The target is an ABM domain-containing protein from bacteria.

Target sequence: MFVVLYRWSLIHGAEESFVSAWQEVTKYFLDNFDSLGSRLHKGDDGIWYAYAQWKSAEQRNFAAENSPDLEDVFKQMRNATKERYSEIVLDIHSDLLKRGNLD

Starting binder, a nanobody numbered sequentially from its first residue: EVQLVESGGGQVETGGSLRLSCQASGSTDRIDIYAWFRQRPGKEREFVATILTSTGRSTYGSSVKGRFTISRDNAKSTVYLQMNSLKPEDTAVYYCYALLEPPNSWGQGTQVTVSS

Everything said here about structure and binding comes from computational prediction, and none of it has been measured in a laboratory.

The first candidate carried a single mutation in CDR3, Y97V, with the starting design as the incumbent. Y97V was predicted to be a loss for binding. In the incumbent, the binder's Y97 lay against the target's F62, one aromatic ring beside another. Valine is smaller and has no ring, and the model could not place the V97 candidate on the target with any confidence, so its new contacts cannot be read. The likely reason for the loss is that valine offers F62 too little surface and no aromatic partner. The starting design remained the incumbent.

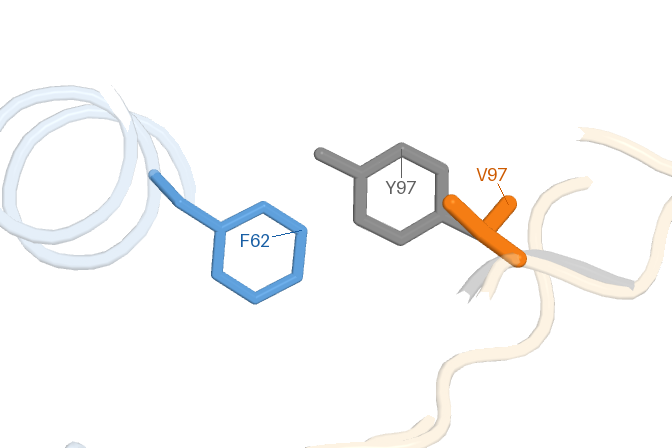
Close-up of Y97V, with the old side chain in gray, the new one in orange and the target's F62 in blue; the variant is laid onto the earlier design's pose. Dashes in these pictures mark polar contacts in a single prediction; only those that persist from model to model count as bonds in the text.

The next candidate changed CDR2 through R57N. R57N and its predicted consequence for complex formation with the target: a gain. The binder's R57 had rested against the target's D31 and formed a hydrogen bond to N32. The shorter N57 instead used its side chain to hydrogen-bond to the backbone of D31. Nearby in CDR2, T50 gained contact with the target's F33, and T59 with Y28. A plausible reading is that a compact polar side chain was enough here, and that the long, charged arginine was not needed even beside an acidic residue. R57N was carried forward into the new incumbent.

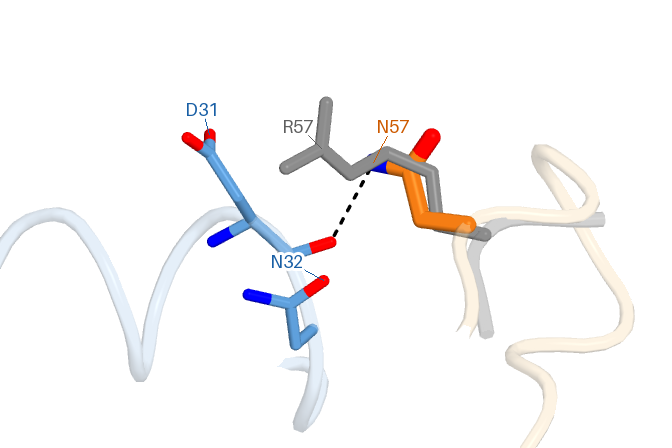
Close-up of R57N, with the target's D31 and N32 drawn.

T59I came next, also in CDR2. Engineered into the incumbent, the T59I mutation was predicted to preserve binding to the target, with no clear difference either way. The binder's T59 touched the target's Y28, N32 and F33, and I59 touched the same three. Around it, L52 picked up N32 while T50 let go of F33. Threonine and isoleucine are both branched and not far apart in size, which probably explains why the swap of a hydroxyl for a purely greasy side chain made so little difference. The mutation was not kept.

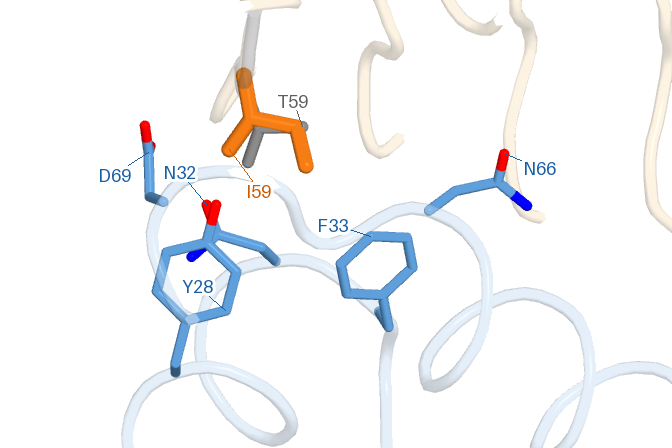
Close-up of T59I, with the target's Y28, N32, F33, N66 and D69 drawn.

A double candidate followed, N57S/P102F, joining a mutation in CDR2 to one in CDR3. The thing to know about N57S/P102F is that it was predicted to weaken the interaction with the target. In the incumbent, N57 held the backbone of the target's D31 through its side chain, while P102 had no lasting contact with the target. The candidate's placement was too uncertain for either new residue's contacts to be trusted. Serine is still small and polar, whereas phenylalanine puts a bulky ring where proline had been, but the pair alone cannot show which mutation did the harm. The incumbent stood.

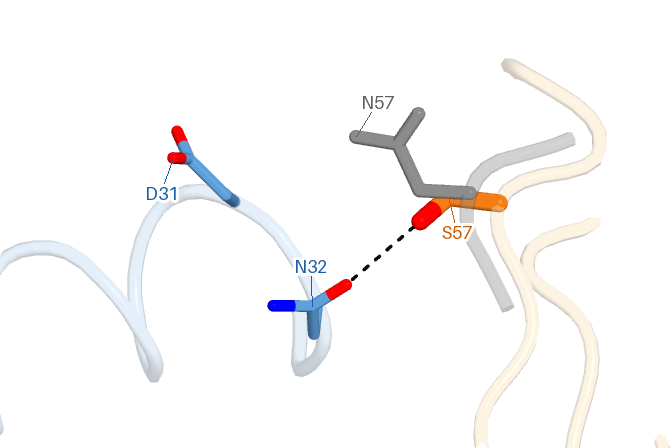
Close-up of N57S from the double candidate, with the target's D31 and N32 drawn.

The next candidate, L99Y, altered the middle of CDR3. Predicted change in binding for L99Y: a large decrease. The binder's L99 sat among the target's E58, Q59 and F62, touching all three. With Y99 the model no longer gave a dependable arrangement of the complex. Tyrosine is bulkier than leucine and carries a hydroxyl, so the likely problem is that this spot suits a medium-sized aliphatic side chain better than a large ring, even with the aromatic F62 close by. The incumbent was unchanged.

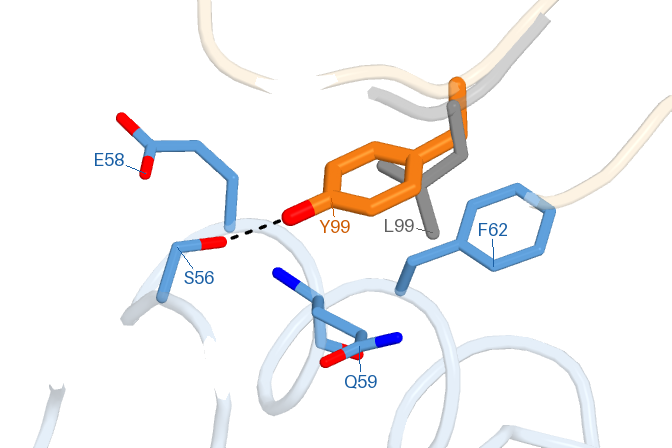
Close-up of L99Y, with the target's S56, E58, Q59 and F62 drawn.

Further along CDR3, two neighbours were changed together in P103G/N104H. Should P103G/N104H be adopted, the model expected the target to be held more tightly. Before the change, the binder's P103 had no steady contact with the target, and N104 only grazed E58. Afterwards H104 lay against E58 and hydrogen-bonded to it, while G103 came just within reach of the same residue. In CDR2, L52 also gained contact with N32. The new polar link to an acidic residue probably helped, but the two mutations arrived together, so the gain belongs to the pair. Both were carried forward.

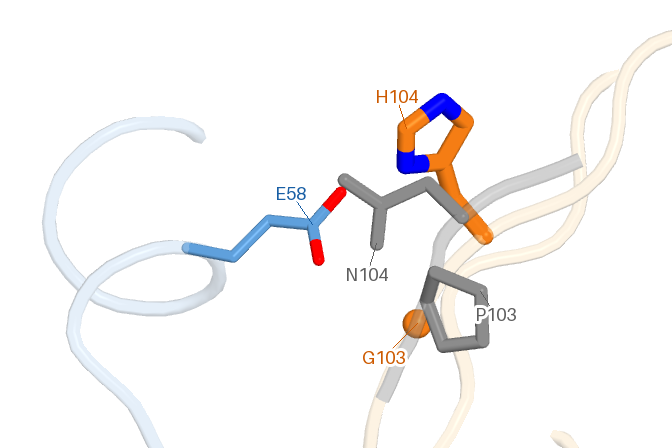
Close-up of P103G/N104H, with the target's E58 drawn.

The next candidate moved to CDR1 with I33Q. I33Q was predicted to be a gain for binding. The binder's I33 had been in contact with the target's F33 and F62. Q33 kept both and added a side-chain hydrogen bond to the backbone of the target's N32. Elsewhere, A35 gained contact with F62 and L52 with F33, while D32 lost its hydrogen bond to Q59. The likely advantage is that glutamine supplies a polar group and is still long enough to cover the two phenylalanines. I33Q joined the incumbent.

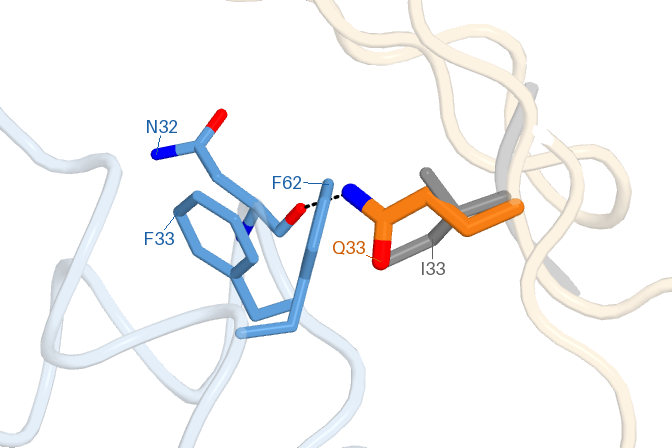
Close-up of I33Q, with the target's N32, F33 and F62 drawn.

L100N was then tried in CDR3. L100N and its predicted consequence for complex formation with the target: no real difference. Neither the binder's L100 nor N100 had a steady contact with the target, which probably explains why exchanging a greasy side chain for a polar one mattered so little. The neighbouring L99 did lose its contact with F62, yet the prediction hardly moved. The incumbent stayed as it was.

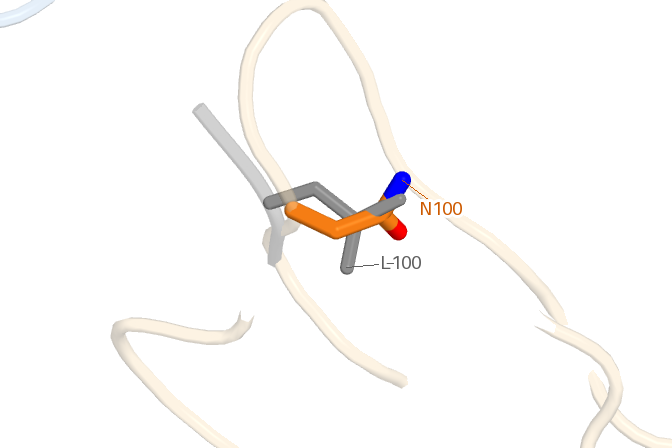
Close-up of L100N; no target residue is close enough to be drawn.

Another double candidate, A35M/G103K, paired CDR1 with CDR3. Engineered into the incumbent, the A35M/G103K mutations were predicted to loosen binding to the target severely. The binder's A35 had touched the target's F62, and G103 had by now formed a hydrogen bond to E58 through its own backbone. The model found no reliable placement for the changed binder. Both mutations put a long side chain where a small residue had been, so crowding is a reasonable suspicion, and lysine's positive charge near E58 was evidently not enough to rescue the pair. Blame cannot be divided between the two. Neither was kept.

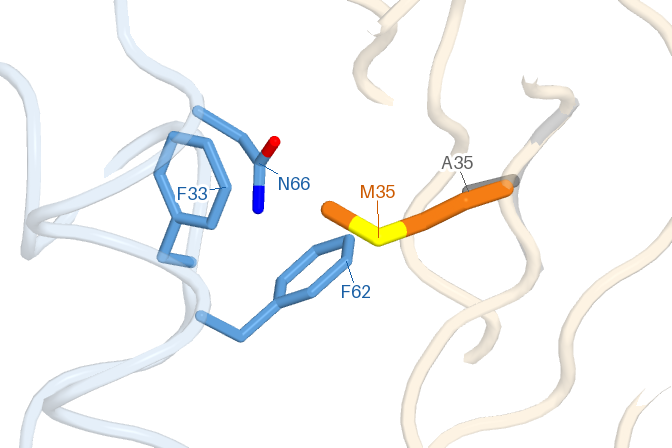
Close-up of A35M from the double candidate, with the target's F33, F62 and N66 drawn; the variant is laid onto the earlier design's pose.

G103P put proline back at position 103 in CDR3, this time beside H104. The thing to know about G103P is that it was predicted to weaken the interaction with the target. The backbone hydrogen bond from the binder's G103 to the target's E58 disappeared, and P103 made no steady contact in its place. E101 also lost its contact with K55. Losing the polar link to E58 is the likeliest cause. The result also suggests that glycine mattered to the earlier paired gain, and that H104 was not solely responsible for it. G103 stayed.

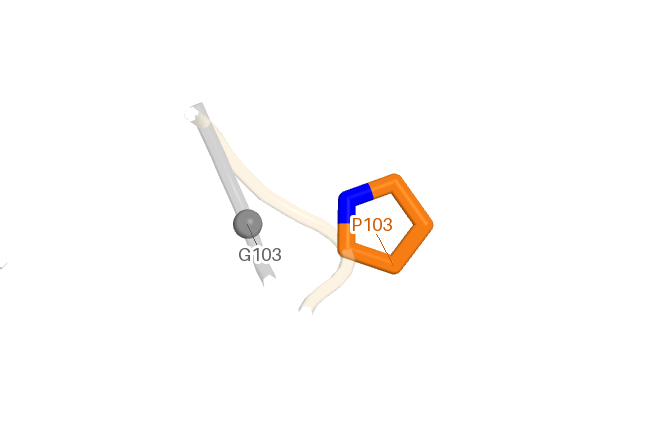
Close-up of G103P, with the old binder laid onto the new pose; no target residue is close enough to be drawn.

Q33I/H104E came next, one mutation in CDR1 and one in CDR3. Predicted change in binding for Q33I/H104E: a decrease. I33 still touched the target's F33 and F62 but gave up the hydrogen bond to the backbone of N32. E104 lost H104's contact and hydrogen bond with E58, and G103's backbone bond to E58 went too. D32 regained its hydrogen bond to Q59, while L52 lost F33. Glutamate facing glutamate sets like charges against each other, a probable contributor, but the loss of Q33's polar contact may have counted as well. The incumbent held.

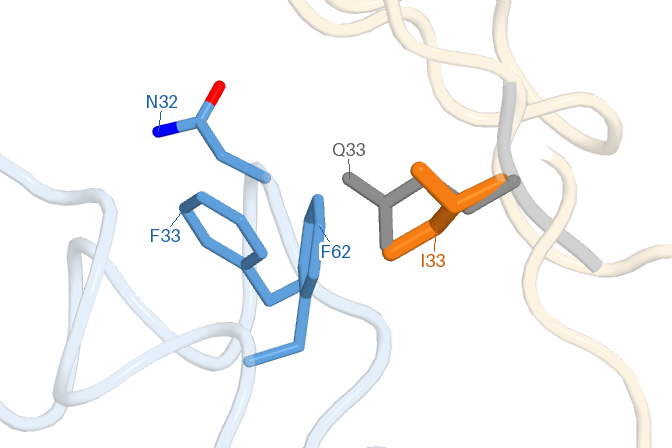
Close-up of Q33I from the double candidate, with the target's N32, F33 and F62 drawn.

The next double candidate, T59I/E101Y, touched CDR2 and CDR3. Should T59I/E101Y be adopted, the model expected the target to be held more weakly. I59 kept the target's Y28 and N32 and added F33. Y101 kept E101's contact with K55, added S56, and hydrogen-bonded to the backbone of M1. The contacts therefore grew, and they do not explain the loss. One possible reason is that tyrosine gave up the negative charge that had faced the positive K55. T59I alone had been neutral in an earlier incumbent, which points towards E101Y without proving it. Neither mutation was carried forward.

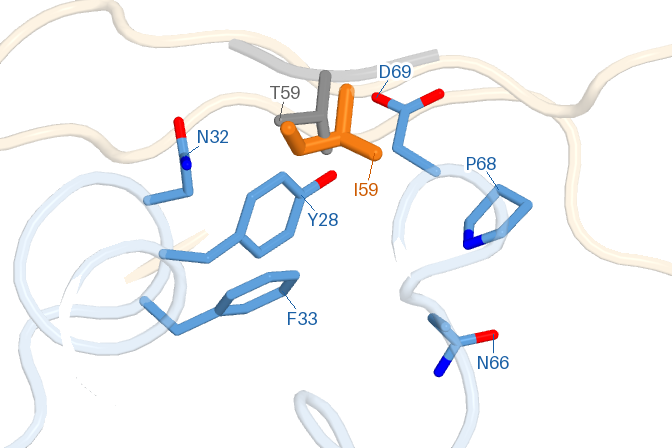
Close-up of T59I from the double candidate, with the target's Y28, N32, F33, N66, P68 and D69 drawn.

L99F returned to the middle of CDR3. L99F was predicted to be a heavy loss for binding. F99 still touched the target's E58 and Q59 but no longer reached F62. Phenylalanine is as greasy as leucine, so hydrophobicity alone was not sufficient; the bulk of its flat ring was probably the trouble, in keeping with the result for tyrosine. L99 was retained.

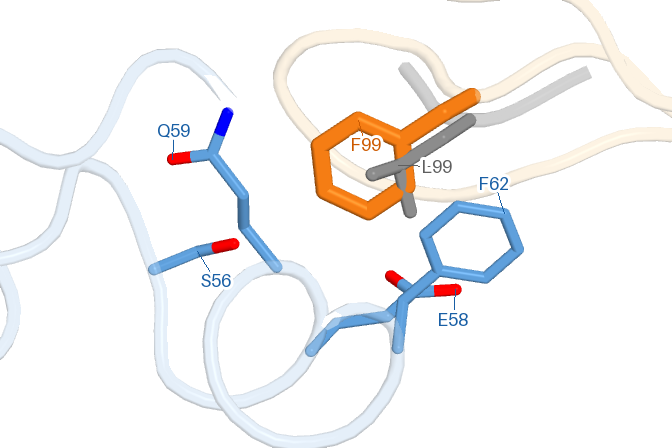
Close-up of L99F, with the target's S56, E58, Q59 and F62 drawn.

N57S was now tested alone in CDR2. N57S and its predicted consequence for complex formation with the target: no clear difference. S57 kept the side-chain hydrogen bond to the backbone of the target's D31 and added one to N32. Both residues are small and polar, which likely makes them interchangeable here. This also shifts suspicion for the earlier N57S/P102F loss towards P102F, though the incumbent had changed in between. N57 stayed.

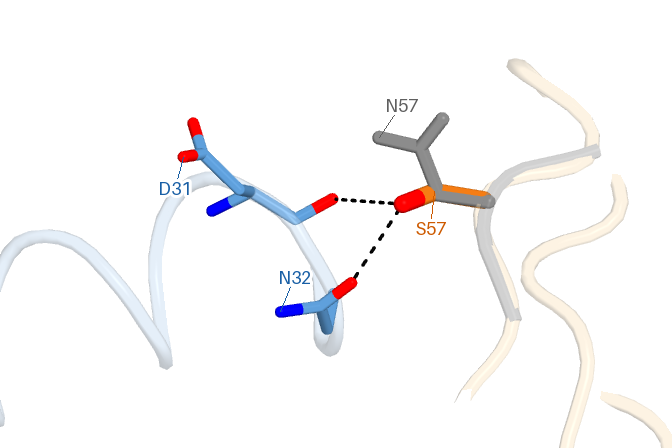
Close-up of N57S, with the target's D31 and N32 drawn.

L99R placed a charged side chain in the middle of CDR3. Engineered into the incumbent, the L99R mutation was predicted to loosen binding to the target. R99 kept all of L99's contacts, with E58, Q59 and F62, and added a salt bridge to E58 and a hydrogen bond to S56. However, Q33 and A35 both lost contact with F62. The larger, charged side chain probably gained its polar partners at the expense of the hydrophobic contacts around it. The incumbent was unchanged.

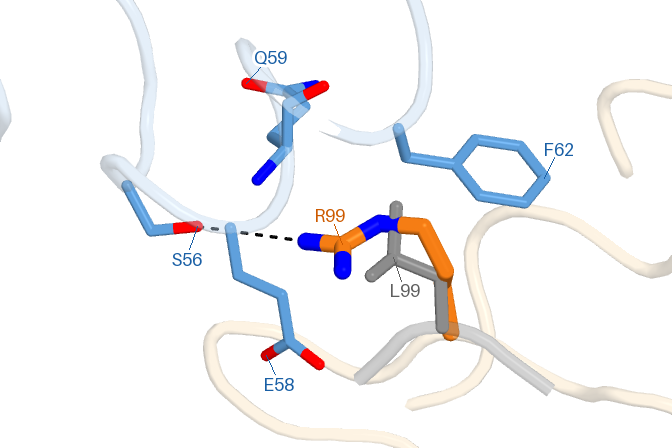
Close-up of L99R, with the target's S56, E58, Q59 and F62 drawn.

Y97R revisited the other key CDR3 side chain. The thing to know about Y97R is that it was predicted to weaken the interaction with the target drastically. Y97's contact with the target's F62 could not be replaced by anything readable, because the model had no settled pose for R97. Arginine is long but charged and not aromatic, so size alone probably cannot stand in for tyrosine's ring. Y97 was kept.

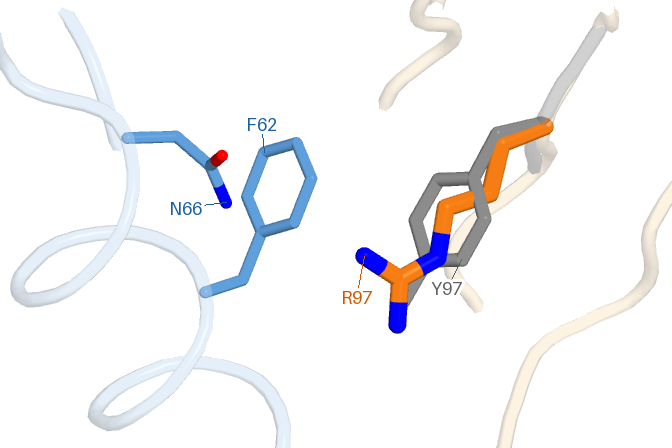
Close-up of Y97R, with the target's F62 and N66 drawn; the variant is laid onto the earlier design's pose.

That left the incumbent with I33Q, R57N, P103G and N104H as the overall best design. It was predicted to bind far better than the starting design, with moderate confidence in its modelled interface.

Final binder sequence: EVQLVESGGGQVETGGSLRLSCQASGSTDRIDQYAWFRQRPGKEREFVATILTSTGNSTYGSSVKGRFTISRDNAKSTVYLQMNSLKPEDTAVYYCYALLEPGHSWGQGTQVTVSS

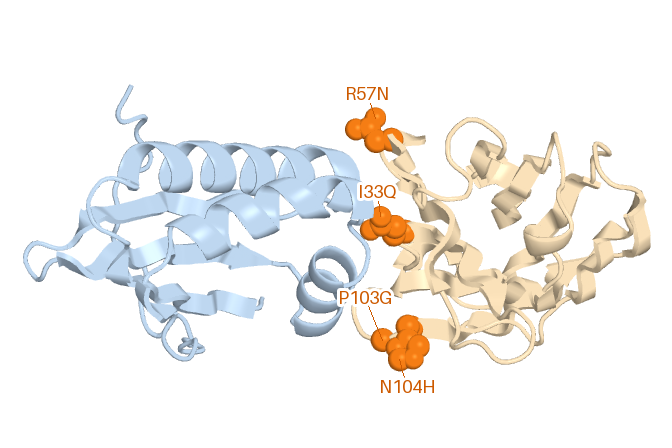
The whole final complex, with the target in pale blue, the binder in pale orange and the side chains that differ from the start shown as orange spheres.

Taken together, the predictions favor a binder that covers the target's F62 and F33 with well-fitted hydrophobic surface and ties down the polar residues around them. Y97 and L99 carry much of this. Position 97 favors tyrosine's ring against F62, since both valine and arginine lost. Position 99 favors leucine: tyrosine, phenylalanine and arginine all lost, even when arginine gained polar partners. Position 33 favors glutamine, which covers both phenylalanines and also reaches the backbone of N32.

Position 57 favors a small polar residue, asparagine or serine, bonded to the backbone of D31. Near E58, glycine at 103 is favored over proline, and histidine at 104 looks useful, although it was never tested apart from other mutations. At position 59, threonine and isoleucine appear equivalent, and position 100 tolerated a polar change.

What to avoid is bulk at position 99 and, more tentatively, at 35, 102 and 103, where the large side chains were tried only in pairs. A negative charge at 104, facing E58, and the loss of E101's charge opposite K55 also look unwise, with the same reservation. The modelled salt bridges from D32 to K55 and from K65 to D69 seem worth keeping, but no mutation tested them.